# Reshaping an antibody interface against a Streptomyces acyl carrier protein

The target, an acyl carrier protein from an unclassified Streptomyces: MWDERFEYVLRGSLPYPDVDVEFRTDTDLRDLGLDSLGVVDLLAELEKIYRVNCMDLVLDAENLTRVGDLWQVVRRSREKQRDAAA

The starting antibody Fv, numbered sequentially along each chain: VH: QVQLQQSGPELVRPGASVKISCKASGYTSTEIDFNWVKQRPGQGLEWIGWIFLEDGLTKYNEKFKGKATLTVDKSSSTAFMQLSSLTSEDSAVYFCATSFVQILQYWGQGTTVTVSS VL: DIVMTQAAFSNPVTLGTSASISCRSSKSLLYSSGKNELYWYLQRPGQSPQLLIYRASNRHSGVPDRFSGSGSGTDFALRISRVEAEDVGVYYCGQSLEDPYTFGTGTKLELK

Modelled complex:
């Protein structure tokens, strides 16, 4: 399950401010109104907020279609950073 | 209602060290930064660095590397800043400020450090 | 380092009229989807800074709607309509786009 920062960034990145949309791991990003440029912008914002580099882990853009996919990229990037700092 | 309480004023000699604290209350998450900001009399604001409460990760303004050391106690939601090798240039008010997603939302009352010979 | 530039003083204003405070950054603060990492703070005499506006145009909780922020890229402004005596103090712009975070030198709001 993702944290408050992920929720904040995702809501702030939607093209139309929408009422209390509930995000699920299987929620399709295109159903939220995000095109490929919007997903790239969202990834850039996630990198800034989490202070990680996600682009090295985005090997297949076709696999970034759901909210859960984005969270997994962020989570793995955080784990990589924590391992390097140890 | 988030509140930040900083430790009291410090009067110290040149060459000494001082450690000041900032306790945050009213947060339910540890995914916040503590930021430290210096303000000399009649001057503006200078960012010293941040420390992430959850894991202790830090970033320093290069100007303050070697001068300031940031630590946290996660269980008490308290941040600390140690200033070393004090000189008159270190006499200032030091603020802590907490941020969520890099927005410095809440500020402590400030801690005055006076370095006098 | 991103340099934030402000004039030291605003034009003096009469209570109940409007004031405008400018801020210029040495680098664009626009980072994604129309978002600018530009912040406005007020420091009243003897007090800590307090957040007024975040990300160029959003009022922080509890800030009166007579405060508004505008601008994008490198040029930003804070507008205060119907200036009240409690608005006297020093206004700082600041950025958190890049480390080190930096602030303008502050603009003192003066009343006639």
């Amino acid at each position: 399950m993702w944290d408050e920062r992920f929720e904040y960034v995702l809501r702030g990145s939607l093209p139309y401010p929408d009422v209390d949309v509930e995000f699920r791991t299987d929620t399709d990003l295109r159903d939220l109104g995000l095109d490929s440029l919007g997903v790239v912008d969202l990834l850039a914002e996630l990198e800034k907020i989490y202070r990680v580099n996600c682009m090295d882990l985005v090997l297949d853009a076709e696999n970034l279609t759901r909210v859960g996919d984005l969270w997994q990229v962020v989570r793995r990037s955080r784990e990589k950073q924590r391992d390097a700092a140890a | 209602q988030v509140q930040l309480q900083q430790s009291g004023p410090e009067l110290v000699r040149p060459g000494a060290s001082v450690k000041i604290s900032c306790k945050a209350s009213g947060y339910t998450s540890t995914e916040i930064d503590f930021n430290w900001v210096k303000q000399r009399p009649g001057q503006g604001l200078e960012w010293i660095g941040w420390i992430f409460l959850e894991d202790g990760l830090t970033k320093y303004n290069e100007k303050f590397k070697g001068k300031a050391t940031l630590t946290v106690d996660k269980s008490s939601s308290t941040a600390f800043m140690q200033l070393s090798s004090l000189t008159s240039e270190d006499s200032a008010v030091y603020f802590c400020a907490t941020s969520f997603v890099q927005i410095l939302q809440y500020w402590g009352q400030g801690t005055t450090v006076t370095v006098s010979s | 380092d991103i340099v934030m530039t402000q004039a030291a003083f605003s034009n003096p204003v009469t209570l109940g009229t409007s004031a405008s405070i400018s801020c210029r950054s040495s680098k664009s603060l626009l980072y994604s989807s129309g978002k600018n990492e530009l912040y406005w703070y007020l420091q009243r005499p003897g007090q800590s800074p307090q957040l007024l506006i975040y990300r160029a145009s959003n009022r922080h909780s509890g800030v009166p709607d007579r405060f508004s922020g505008s601008g994008s890229g490198t040029d930003f402004a804070l507008r205060i309509s119907r200036v009240e005596a409690e608005d006297v103090g020093v206004y700082y712009c600041g950025q958190s786009l890049e480390d080190p975070y930096t602030f303008g030198t502050g603009t003192k709001l003066e009343l006639k």

The site was mostly helical and highly charged. Heavy-chain F100 and V101 covered target R5 and Y8, heavy-chain D33 paired with target R51, and heavy-chain E31 sat between target D3 and R5. Target K48 was held by heavy-chain Q102 and light-chain E37, while light-chain Y31 and K35 met target E45.

Both the structures and the effect of each swap on binding were computed, not measured.

## Trial 1

Heavy-chain F52Q, in CDR-H2, gave a better predicted binder. The phenylalanine had rested against target R5, whereas the glutamine only grazed target R51. Nearby, heavy-chain E54 gained salt bridges to target R5 and R78, so removing the ring may have let these charges meet. This design became the current lead.

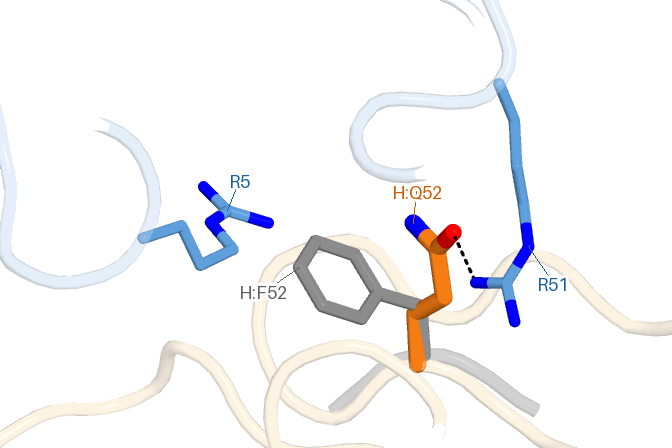
Heavy-chain F52Q, with the old side chain gray, the new one orange, and target R5 and R51 blue. Dashes in these pictures mark polar contacts in a single prediction; the discussion ignores those that don't recur across predictions.

## Trial 2

Heavy-chain E31N and V101A, together with light-chain R55W, had a strongly negative predicted effect. No reliable pose emerged, so only the old contacts could be read. Heavy-chain E31 had hydrogen-bonded to the backbone of target E4 and R5, heavy-chain V101 had covered target R5, Y8 and I49, and light-chain R55 had bonded to target Y8. Any of the three swaps could have been responsible.

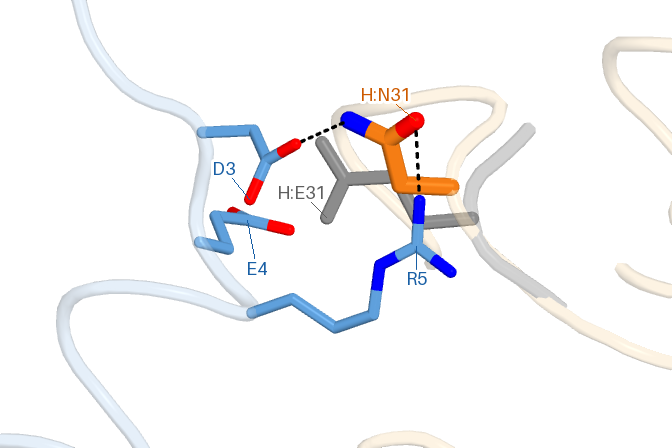
Heavy-chain E31N beside target D3, E4 and R5.

## Trial 3

Light-chain Y31F, in CDR-L1, left predicted binding about the same. Without its hydroxyl the ring lost a hydrogen bond to target E45, but it lay against target A44 and K48, and light-chain R55 now paired with target E45. The hydroxyl appeared dispensable, though the swap was not kept here.

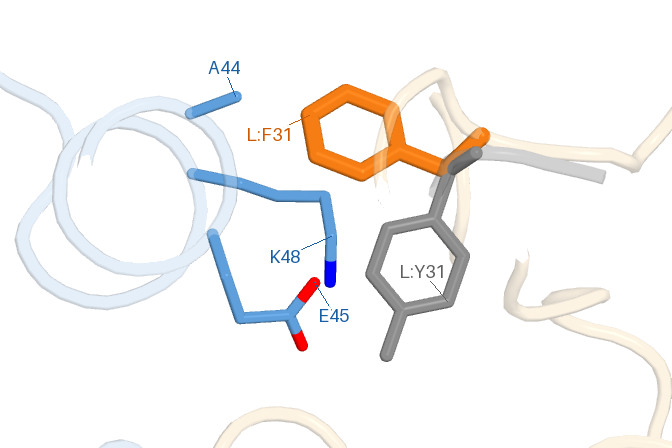
Light-chain Y31F with target A44, E45 and K48.

## Trial 4

With heavy-chain D33Y and light-chain Y31T and Y54A, the modelled interface deteriorated sharply, leaving no trustworthy pose. The swaps removed an acid paired with target R51, a ring lying over target E45 and K48, and a framework tyrosine that brushed target Y8. The first two seemed the likelier losses, but none was tested alone.

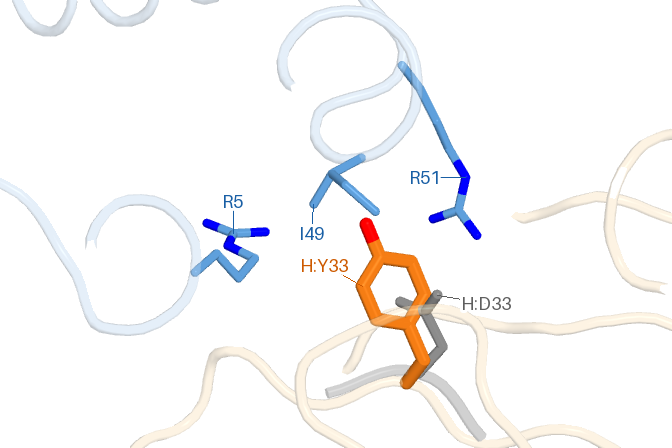
Heavy-chain D33Y laid onto the earlier design's pose, with target R5, I49 and R51.

## Trial 5

The light-chain S32R variant was expected to be a much weaker binder. The serine had hardly reached target E45, while the arginine leaned on target A44 and formed a salt bridge with target E47. Across the interface, heavy-chain E31 lost its contacts with target E4 and paired with target R5. The new bridge may have come at the price of a shifted fit.

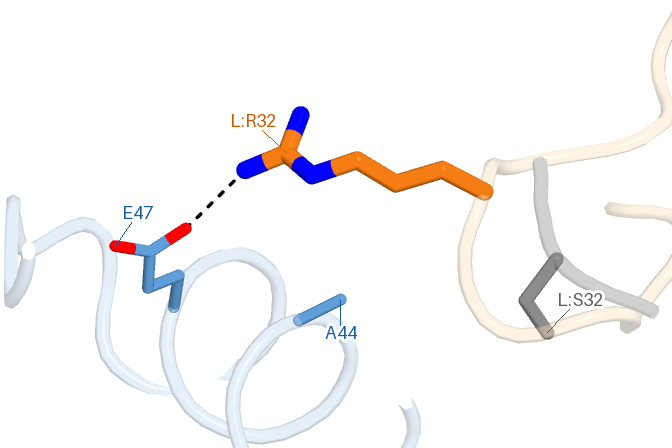
Light-chain S32R with target A44 and E47, the old binder laid onto the new pose.

## Trial 6

Light-chain Y31F, S33G and S96K made a far poorer predicted binder. The phenylalanine sat as in trial 3, and the glycine, like its predecessor, skimmed target D41. The new CDR-L3 lysine made a backbone hydrogen bond to target K48, but light-chain E37 lost its salt bridge to that residue. Since Y31F alone had been neutral, extra positive charge beside target K48 was a plausible, unproven cause.

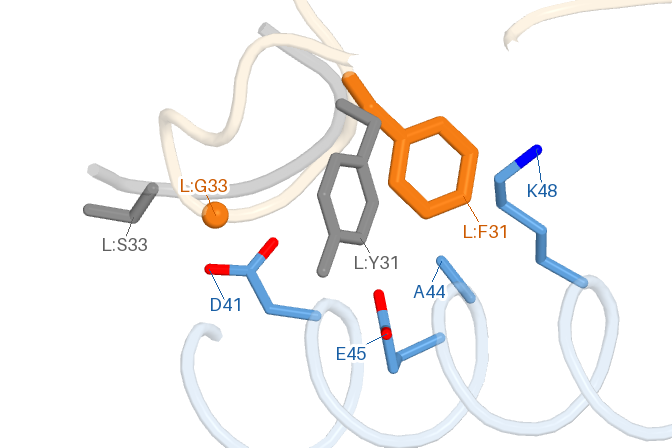
Light-chain Y31F and S33G with target D41, A44, E45 and K48.

## Trial 7

The predicted effect of light-chain Y31H was negative. Like phenylalanine, histidine lay against target A44 and K48 and gave up the bond to target E45. Here, however, light-chain K35 and R55 also lost their hydrogen bonds to target G12 and Y8, respectively. A smaller, more polar ring probably suited the alanine methyl and the lysine's hydrocarbon stem less well.

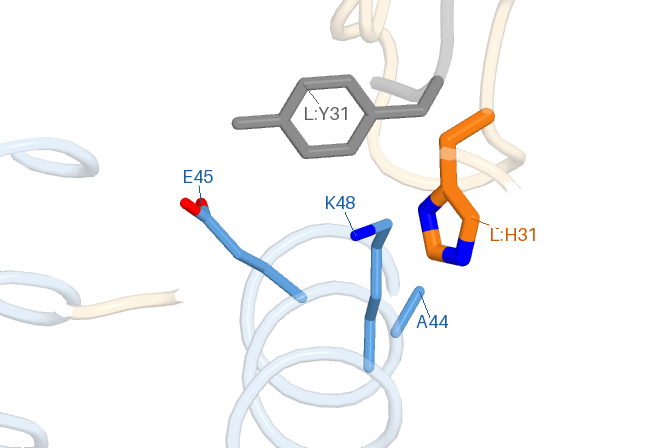
Light-chain Y31H beside target A44, E45 and K48.

## Trial 8

Combining heavy-chain E31T and Q102G with light-chain Y31F made little difference to predicted binding. The threonine kept the packing on target D3, E4 and R5 without bringing an acid near two others, and the phenylalanine covered target A44, E45 and K48. The glycine, in CDR-H3, gave up the glutamine's hydrogen bonds to target K48. Gains and losses may have cancelled, and the current lead stood.

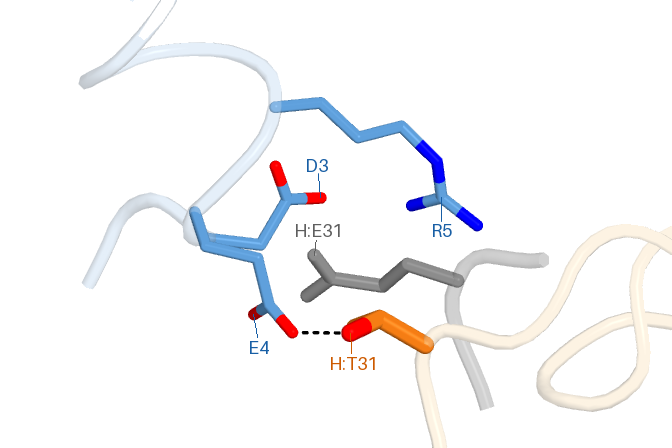
Heavy-chain E31T with target D3, E4 and R5.

## Trial 9

Heavy-chain E31T and D33E, with light-chain Y31F, improved the modelled interface. The threonine again removed a negative charge from beside target D3 and E4, while the longer acid preserved the salt bridge to target R51. The phenylalanine lay across target A44, E45 and K48. Unlike trial 8, this design also retained heavy-chain Q102, so the gain could not be assigned to D33E alone. All three swaps entered the current lead.

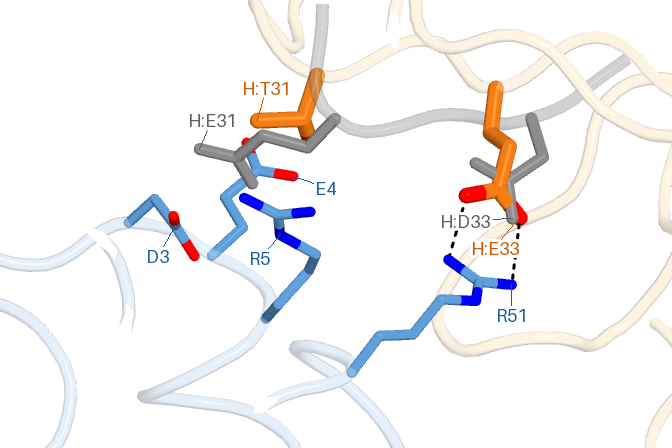
Heavy-chain E31T and D33E with target D3, E4, R5 and R51.

## Trial 10

Heavy-chain Q102A, with the reversions heavy-chain T31E and light-chain F31Y, produced a much poorer predicted binder. The glutamine had bonded to both the side chain and backbone of target K48 and touched target I49 and R51; alanine made no lasting contact. The tyrosine packed only against target E45, and light-chain E37 lost its bridge to target K48. The restored glutamate paired with target R5 and R78, apparently too little to offset the loosened hold on that lysine.

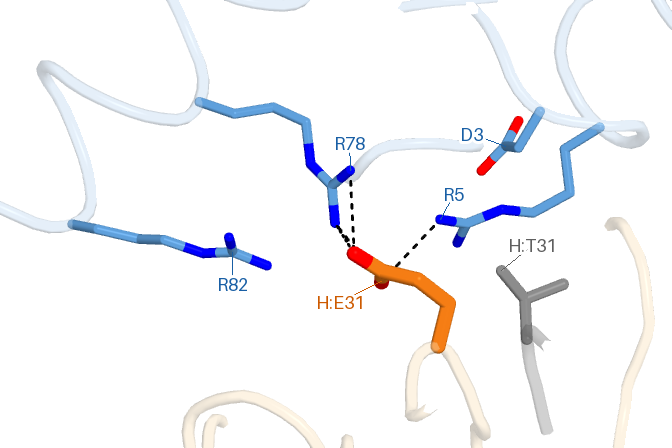
Heavy-chain T31E with target D3, R5, R78 and R82.

## Trial 11

With heavy-chain D55T, in CDR-H2, the design was expected to be a stronger binder. The aspartate had formed a salt bridge with target R82, yet the threonine only brushed target R78. Meanwhile, target E45 exchanged its bridge to light-chain R55 for a hydrogen bond with light-chain S33. These contacts did not readily explain the gain. The swap was carried forward.

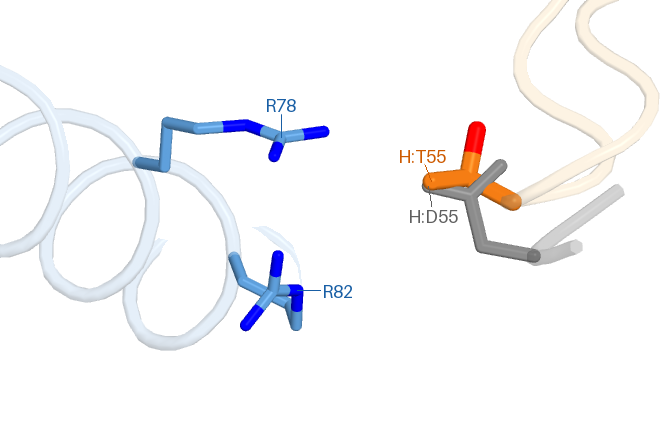
Heavy-chain D55T beside target R78 and R82.

## Trial 12

For heavy-chain E54M with light-chain S33D and R55Y, the predicted effect was severely negative, and the binder could not be placed with confidence. Methionine could not replace the glutamate's bridges to target R5 and R78, the aspartate put an acid where serine had bonded to target E45, and the arginine that had bonded to target Y8 was gone. Each could have contributed.

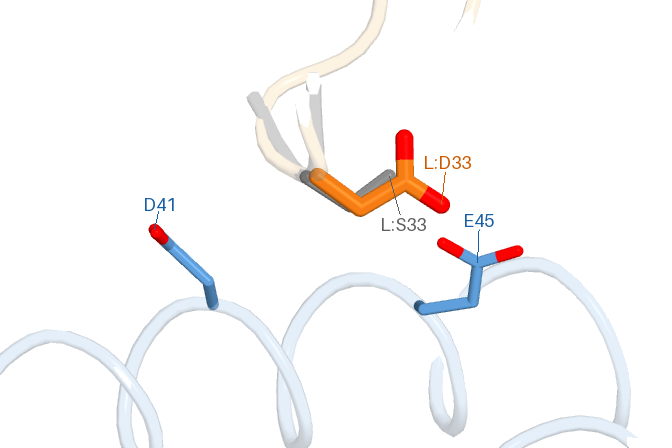
Light-chain S33D laid onto the earlier design's pose, with target D41 and E45.

## Trial 13

Light-chain S32R, repeated on the current lead, left predicted binding essentially unchanged and was not adopted. Where serine had made only glancing contacts, arginine rested on target A44 and paired with target D41, rather than E47 as in trial 5. The remaining contacts held, suggesting that tolerance of this arginine depended on the rest of the binder.

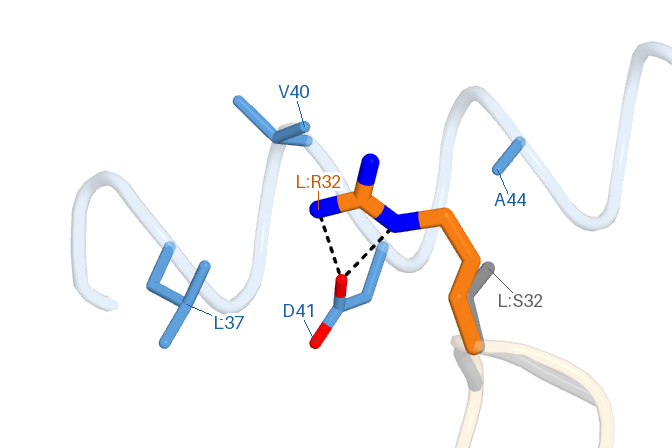
Light-chain S32R with target L37, V40, D41 and A44.

## Trial 14

Heavy-chain W50V and E54D, with light-chain S96N, yielded a better predicted binder. The valine surrendered most of the tryptophan's contact with target R51. The shorter acid kept the bridges to target R5 and R78 despite lying near target D3, and the asparagine made a backbone hydrogen bond to target K48. Heavy-chain Q52 gained bonds to target R78 and the backbone of target Y50, perhaps because smaller neighbours let CDR-H2 settle closer. The swaps joined the current lead together, their separate effects unknown.

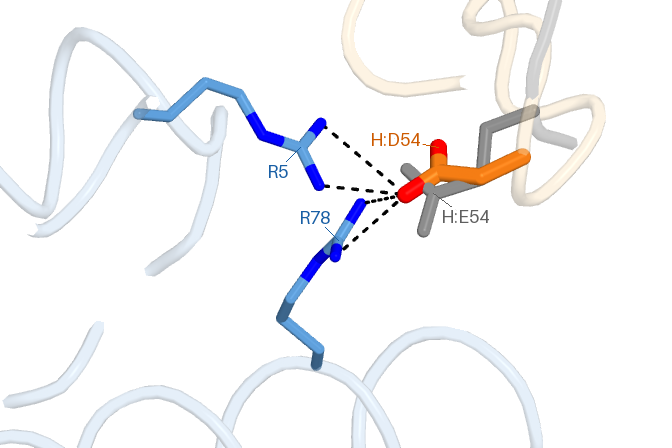
Heavy-chain E54D with target R5 and R78.

## Trial 15

After heavy-chain D54T, the modelled interface deteriorated drastically, with no dependable pose remaining. This single swap removed the carboxylate linking target R5 and R78. Both glutamate and aspartate had served there, so the charge probably mattered more than side-chain length, and outweighed any repulsion from target D3.

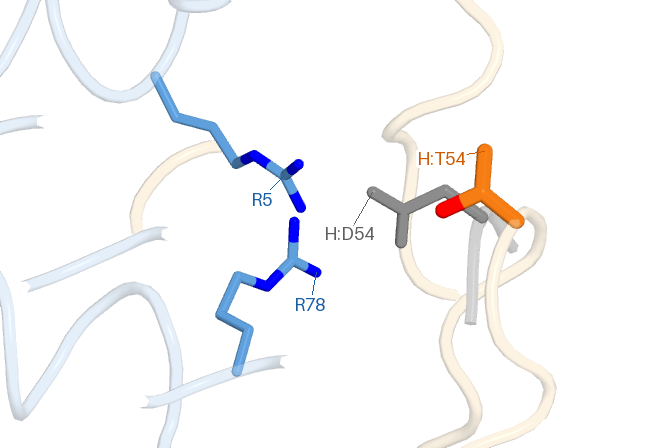
Heavy-chain D54T laid onto the earlier design's pose, with target R5 and R78.

## Trial 16

The design carrying heavy-chain T31W, T55D and F100N was expected to be a far weaker binder. Tryptophan lost the threonine's hydrogen bond to target E4, and asparagine scarcely reached target R5 where phenylalanine had covered target E4, R5 and Y8. The aspartate paired with target R78, but heavy-chain Q52 lost its bonds to target Y50 and R78. Losing the CDR-H3 ring was a likely contributor, though it was not isolated.

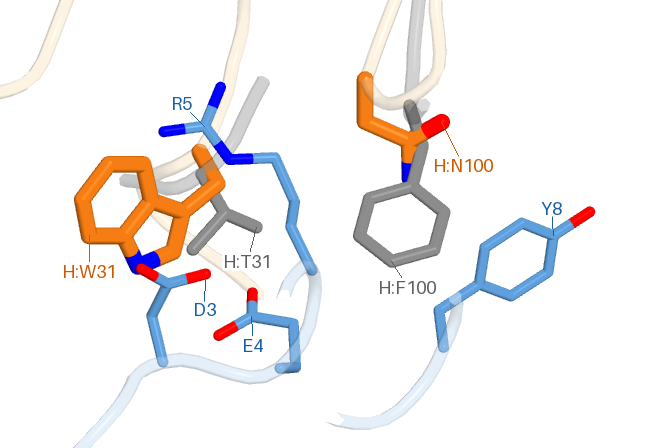
Heavy-chain T31W and F100N with target D3, E4, R5 and Y8.

## Trial 17

Light-chain S32T had a roughly neutral predicted effect. Threonine, like serine, only skimmed target D41 and A44, as would fit a position on the rim of the interface. The current lead was retained.

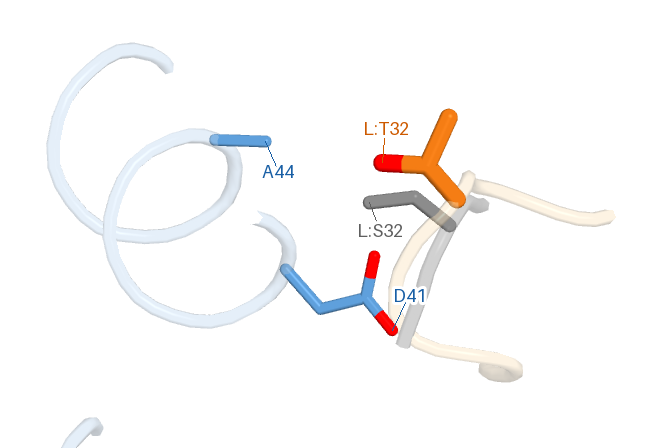
Light-chain S32T beside target D41 and A44.

## The final design

The best design came from trial 14 and was a far better predicted binder than the start, with a confidently modelled interface. It carried heavy-chain E31T, D33E, W50V, F52Q, E54D and D55T, plus light-chain Y31F and S96N.

Its sequence: VH: QVQLQQSGPELVRPGASVKISCKASGYTSTTIEFNWVKQRPGQGLEWIGVIQLDTGLTKYNEKFKGKATLTVDKSSSTAFMQLSSLTSEDSAVYFCATSFVQILQYWGQGTTVTVSS VL: DIVMTQAAFSNPVTLGTSASISCRSSKSLLFSSGKNELYWYLQRPGQSPQLLIYRASNRHSGVPDRFSGSGSGTDFALRISRVEAEDVGVYYCGQNLEDPYTFGTGTKLELK

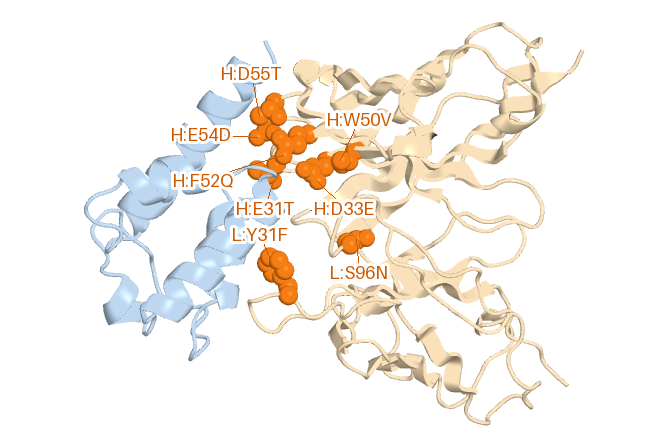
The whole final complex, with the target pale blue, the binder pale orange and side chains that differ from the start as orange spheres.

## What this target wants from a binder

The predictions favored carefully placed acids: at heavy-chain 54 for target R5 and R78, the best-supported case, and also at heavy-chain 33 for target R51 and light-chain 37 for target K48. Neutral polar residues did well around them. Glutamine was preferred to phenylalanine at heavy-chain 52 and threonine to aspartate at heavy-chain 55, while threonine at heavy-chain 31, facing target D3 and E4, belonged to an improving combination.

The favored designs kept hydrophobic heavy-chain F100 and V101 over target R5 and Y8, with light-chain R55 bonding to that tyrosine. They flanked target K48 with heavy-chain Q102 and a phenylalanine or tyrosine at light-chain 31.

The predictions argued against removing the acid at heavy-chain 54 or placing histidine at light-chain 31, and arginine at light-chain 32 was neutral at best. Less directly, combined swaps cautioned against shrinking the CDR-H3 side chains, or putting an aromatic at light-chain 55 or lysine at light-chain 96. An added salt bridge was not by itself enough to improve predicted binding.